Biochemist: The target is Cas2, a CRISPR-associated endoribonuclease from Bacillota.

Its sequence is: MYVICTYDVNEKRCDKLKKLLRQYLFHVQKSVFEGELTPHQMKELQEKVKKIILSEDSVQFYYCYNNKQIYKDKLGNDSRDLNIIEERRTQ

The starting minibinder is: MSPEERETLRRFMRLVRTIKKMADLGGSYPMAQEIFETVLRALAPENLELFVLAAERVGLSPEAREALSKLVSALRSGAVKFDEPQ

In silico complex, binder last:
């Protein structure tokens, strides 16, 4: 599946998060990463990200399978909305 | 163009190709527009014109091109703000 990751995290955790993301994705610039992951790699990556970040941090994943829909997960800031409905919307 | 600018352009072209593939496979243009907005706001402002060049070289659908053009205009004018540096 194709993946784009962006984040807004405290400077103290930024280097650790970048090091983790480089193991899975290509770094574009600043807080933007992109690449291609399996579903298992995506789950593994998000679990590791959750161990690094605090509630004040925000990490967003845009991804799609071959099912004609783009999904968005938001980790950290307001974890209640990890699957925000408007993020899957086309409008 | 400097070697650093060439590398940045290459990375931006890869990113634009990934967004295009996501839009073609799984998305509508509103989600592609959200991805472009989120990504562009997170990039270095001085590299906006390199991103525009990357998108032109990759080639976007007419609708994606229009959406990107509106966002770029808003960023150039300051109507939409870049994210704070990370």

Where does it sit?

Structural biologist: Two binder helices lie across the target's strands and neighboring loops. Every structure and binding outcome here is computed, not measured.

Biochemist: Each trial is compared with the parent sequence, the best design so far. Binder L43 rests on target V32. Should L43A be avoided?

Structural biologist: Yes, predicted binding drops. Alanine only grazes target Q29 and K30, and is probably too short to cover the valine.

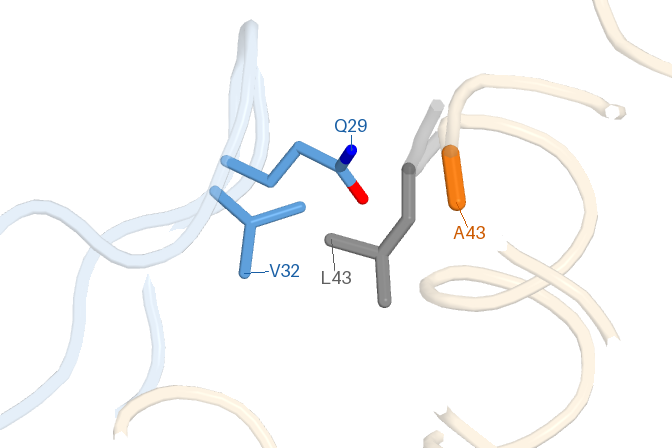
L43A near target Q29 and V32, with the old side chain gray, the new one orange and target residues blue. Each close-up shows one of several predicted models, with close polar atoms joined by dashes; the discussion ignores those that don't recur across predictions.

Biochemist: Binder G26, in helix 1, skims target K68, Q69 and I70. Is G26S expected to enhance or reduce affinity?

Structural biologist: It is expected to enhance it, and joins the parent sequence. Serine meets target Q69 while nearby binder residues gain contacts, which may seat this end better.

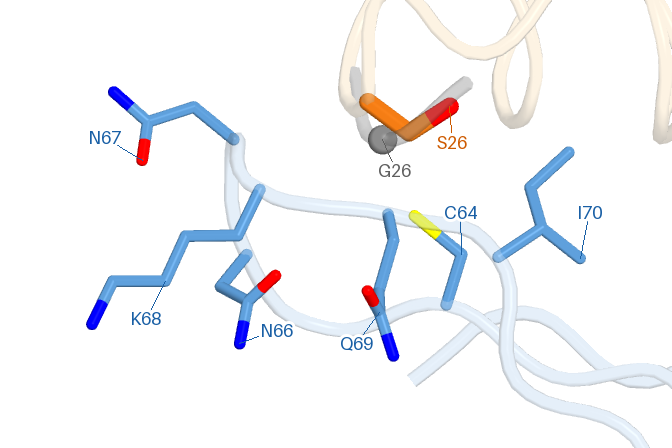
G26S beside target K68, Q69 and I70.

Biochemist: Binder I35, in helix 2, touches target I4, Y62 and I70. Would I35S be an upgrade?

Structural biologist: No, a large predicted downgrade. Serine scarcely reaches Y62, probably leaving this hydrophobic patch poorly filled.

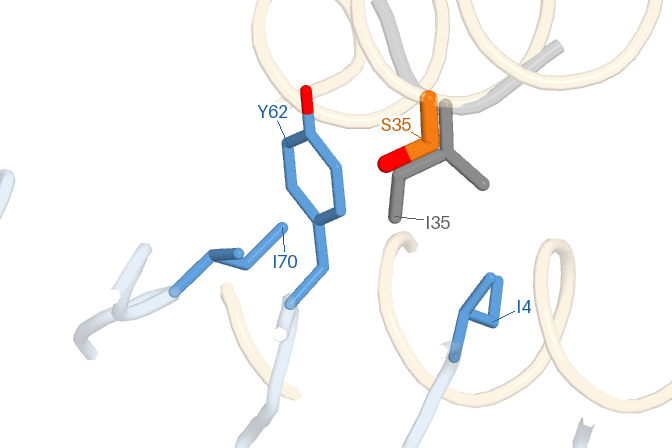
I35S with target I4, Y62 and I70.

Biochemist: Binder loop residue S28 contacts target I70, which binder A32 only brushes. Should S28D with A32V be avoided?

Structural biologist: No, the pair boosts predicted binding, and both enter the parent sequence. Aspartate lies against target Q69 and I70 and hydrogen-bonds to the I70 backbone, while valine remains peripheral. That bond may help, though this trial cannot separate the swaps.

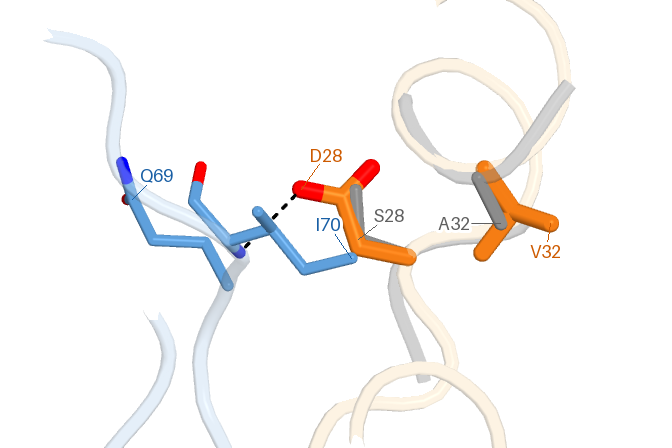
S28D and A32V near target Q69 and I70.

Biochemist: D28N alters that aspartate, and F82Y a binder loop residue with no lasting target contact. Together, enhancing or reducing?

Structural biologist: Expected to be reducing. Asparagine loses the backbone bond and hardly meets target I70, a plausible cause. Tyrosine stays unengaged, but could contribute.

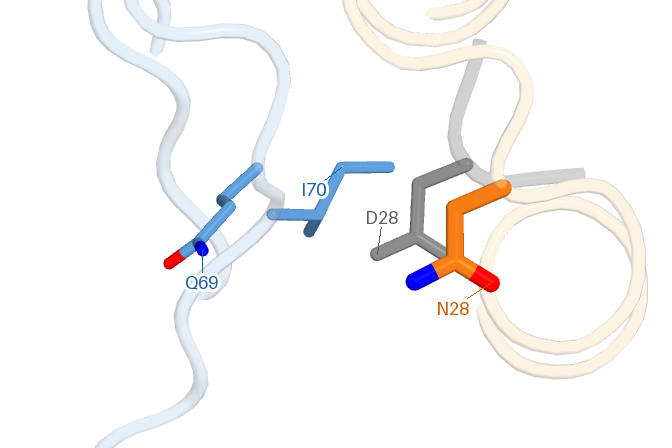
D28N beside target Q69 and I70.

Biochemist: Binder A44, in a loop, hydrogen-bonds through its backbone to target Q29. Suppose someone swaps in A44V. An upgrade?

Structural biologist: No, a predicted wash. Valine keeps the bond and leans on target Q29 and K30, but binder L43 leaves target V32, perhaps cancelling any gain.

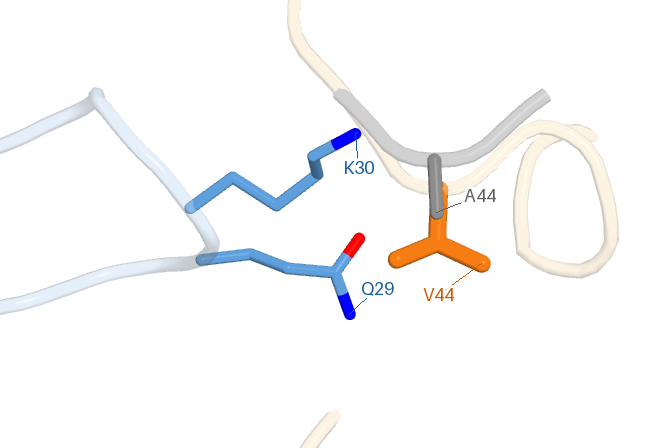
A44V with target Q29 and K30.

Biochemist: Binder I19, in helix 1, sits against target I4. Should I19Y be avoided?

Structural biologist: Yes, modelled binding drops sharply. Tyrosine still touches I4, so the contacts don't explain it. An aromatic ring may fit poorly here.

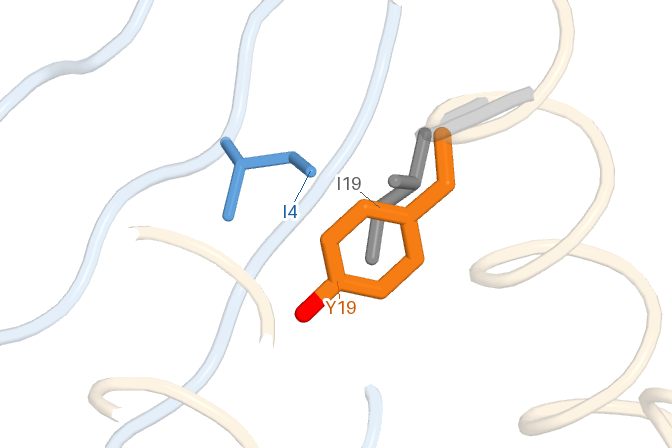
I19Y against target I4.

Biochemist: Binder K21 touches target Y2, while binder E34 hydrogen-bonds to target Y62 and forms a salt bridge with K72. Would K21Q with E34D raise or lower affinity?

Structural biologist: Neither is expected. Those interactions all persist, probably helped by aspartate keeping the negative charge.

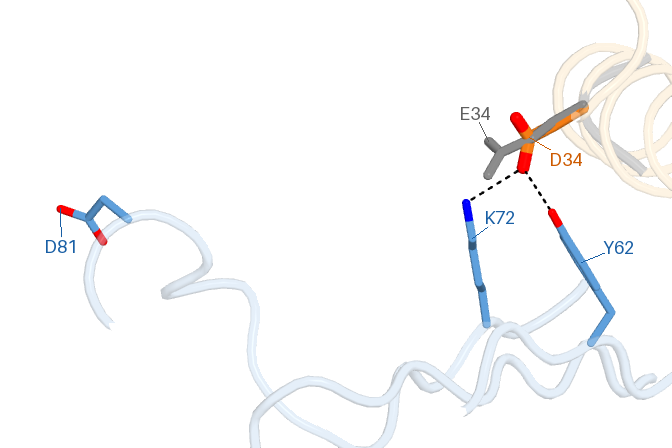
E34D with target Y62, K72 and D81.

Biochemist: Binder D28 contacts target Q69 and bonds to the I70 backbone. Would D28F be an upgrade?

Structural biologist: No, a large downgrade in the prediction. Phenylalanine only grazes I70, and binder L25 loses target Y65. The ring cannot make that hydrogen bond and may be too bulky.

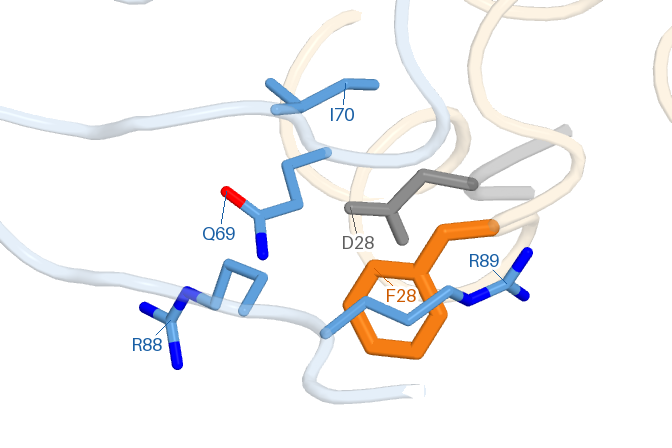
D28F with target Q69, I70, R88 and R89.

Biochemist: In binder helix 2, R41 has no stable target partner, and A42 skims target K30, S31 and V32. Should R41K with A42K be avoided?

Structural biologist: Not necessarily; the pair is predicted to be neutral. Binder K41 stays free, while K42 reaches target T6 and forms a salt bridge with D8. Stripping water from those charges may offset their attraction.

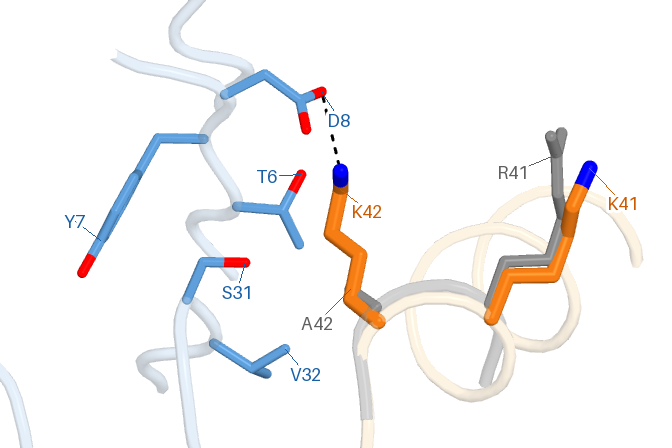
R41K and A42K with target T6, D8, S31 and V32.

Biochemist: Binder K21, in helix 1, lies on target Y2. Is K21L expected to enhance or reduce affinity?

Structural biologist: Expected to do neither. Leucine touches Y2 as lysine and glutamine do, suggesting that this contact needs no charge.

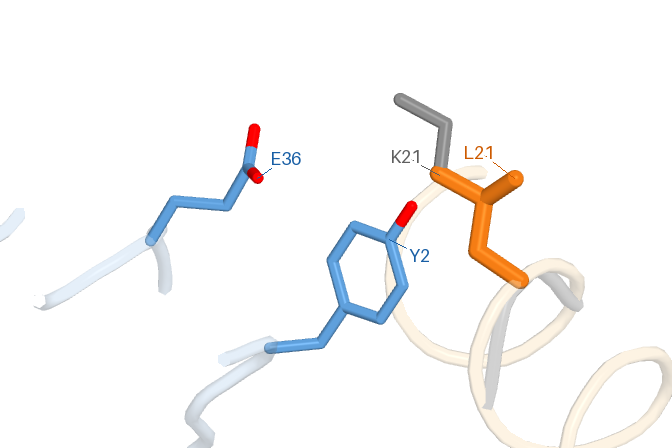
K21L near target Y2 and E36.

Biochemist: Binder D28 bonds to target I70, and binder V39 rests on target V32. Suppose someone swaps in D28H and V39T. An upgrade?

Structural biologist: No, a predicted downgrade. Histidine touches I70 without the bond, and threonine keeps its contact but brings a hydroxyl to a nonpolar neighbor. Either could be responsible.

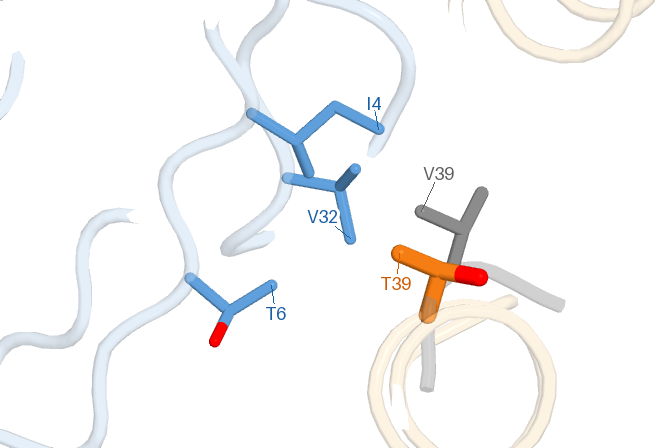
V39T with target I4, T6 and V32.

Biochemist: Binder R11 contacts target V28, and binder M31 contacts target Y62 and I70. Should R11I with M31Y be avoided?

Structural biologist: Yes, computed binding falls. Isoleucine keeps V28, while tyrosine trades Y62 for target K72. Binder R14 loses its salt bridge to target E34, and binder L15 and I19 leave target I4. Helix 1 may shift, though neither swap can be singled out.

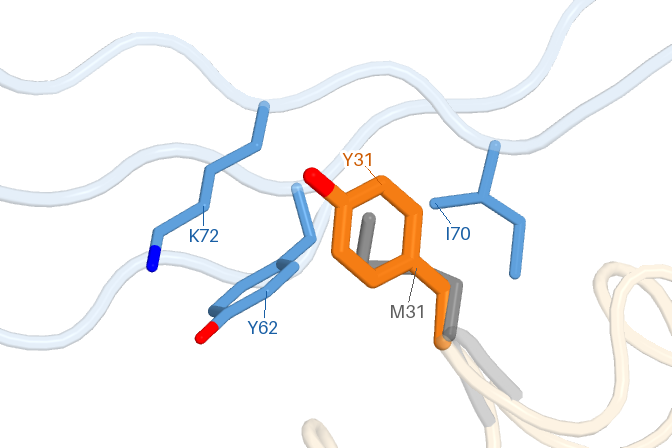
M31Y with target Y62, I70 and K72.

Biochemist: Back to binder D28, against target Q69 and I70. Is D28N alone enhancing or reducing?

Structural biologist: Expected to be reducing, even without F82Y. The backbone bond disappears again. Since asparagine is similar in size, aspartate's charged carboxylate probably matters as the stronger hydrogen-bond acceptor.

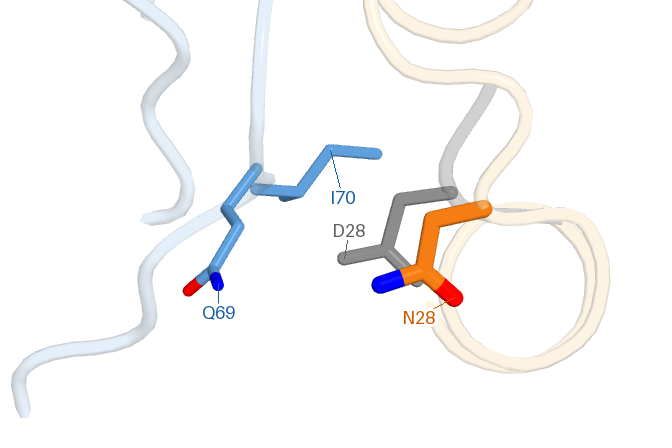
D28N near target Q69 and I70.

Biochemist: Where binder I19 meets target I4, would I19W be an upgrade?

Structural biologist: No, a modelled downgrade, although the contact remains. Tryptophan is larger than tyrosine yet costs less, so size alone is no explanation. Isoleucine's branched shape may suit this spot better than either ring.

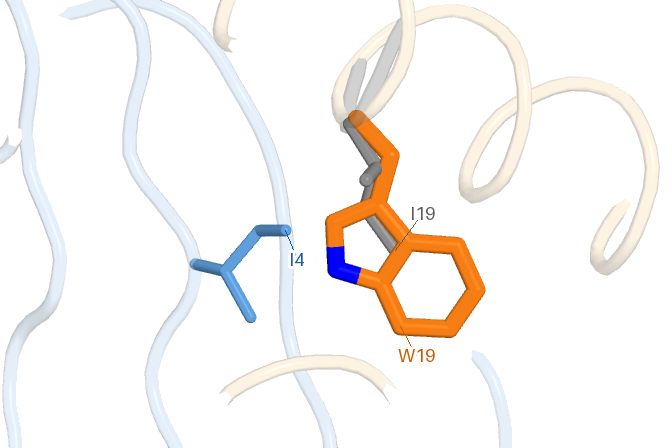
I19W against target I4.

Biochemist: Binder A42 lightly brushes target K30, S31 and V32. Should A42K alone be avoided?

Structural biologist: Not necessarily; the prediction is neutral. Lysine again meets target T6 and pairs with D8, but binder D83 now lies near D8, and their repulsion may offset some benefit.

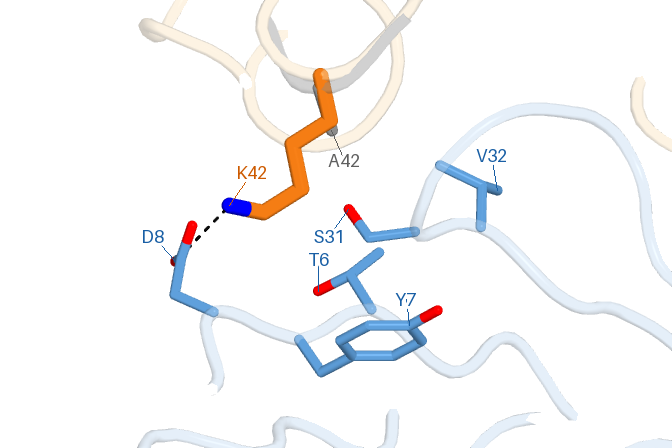
A42K with target T6, D8, S31 and V32.

Biochemist: In binder helix 1, R11 and F12 touch target V28, and F12 also meets target Q29. Would R11A with F12I enhance or reduce affinity?

Structural biologist: Neither is expected. Alanine retains V28, isoleucine hardly reaches it, and binder A44 loses its bond to Q29. Binder T8 bonds to Q29 instead and binder L15 gains target V32, perhaps compensating.

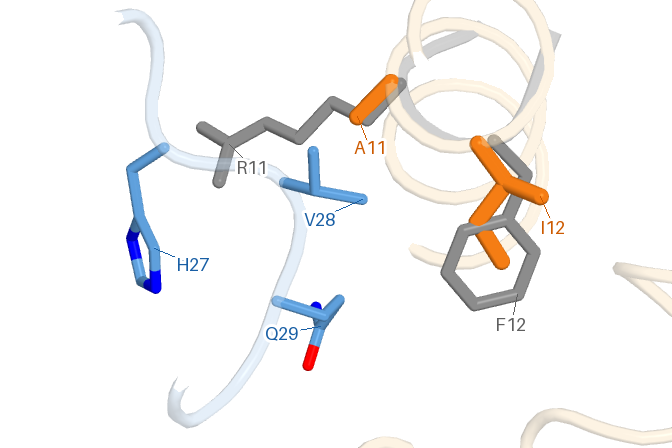
R11A and F12I with target H27, V28 and Q29.

Biochemist: Which design ranks best overall?

Structural biologist: The one carrying G26S, S28D and A32V. Its predicted binding is far better than the starting design's, and its interface is modelled with confidence.

Its sequence is: MSPEERETLRRFMRLVRTIKKMADLSGDYPMVQEIFETVLRALAPENLELFVLAAERVGLSPEAREALSKLVSALRSGAVKFDEPQ

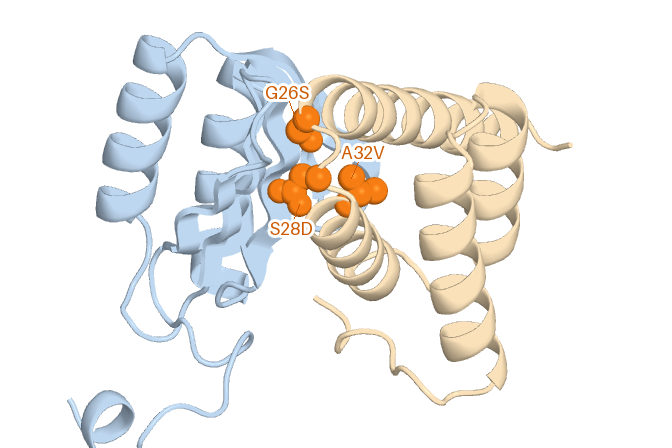
The whole complex, with the target pale blue, the binder pale orange and side chains that differ from the start as orange spheres.

Biochemist: So what does this target want from a binder?

Structural biologist: The predictions favor hydrophobic cover for the target's strands: isoleucine at binder positions 19 and 35, around target I4 and Y62, and leucine at 43 against target V32. Binder L15, M22 and M31 extend that surface, while binder R14 and E34 form salt bridges with target E34 and K72, respectively, though no trial isolates these five. Beside the target's Q69 and I70 loop, the predictions favor serine at binder 26 and an aspartate at 28 that bonds to the target backbone.

They disfavor small replacements at binder 35 or 43, aromatic rings at 19, and giving up that aspartate, even for asparagine. Binder positions 21, 42 and 44 tolerate the swaps tried, but an added contact or salt bridge there brings no clear predicted gain.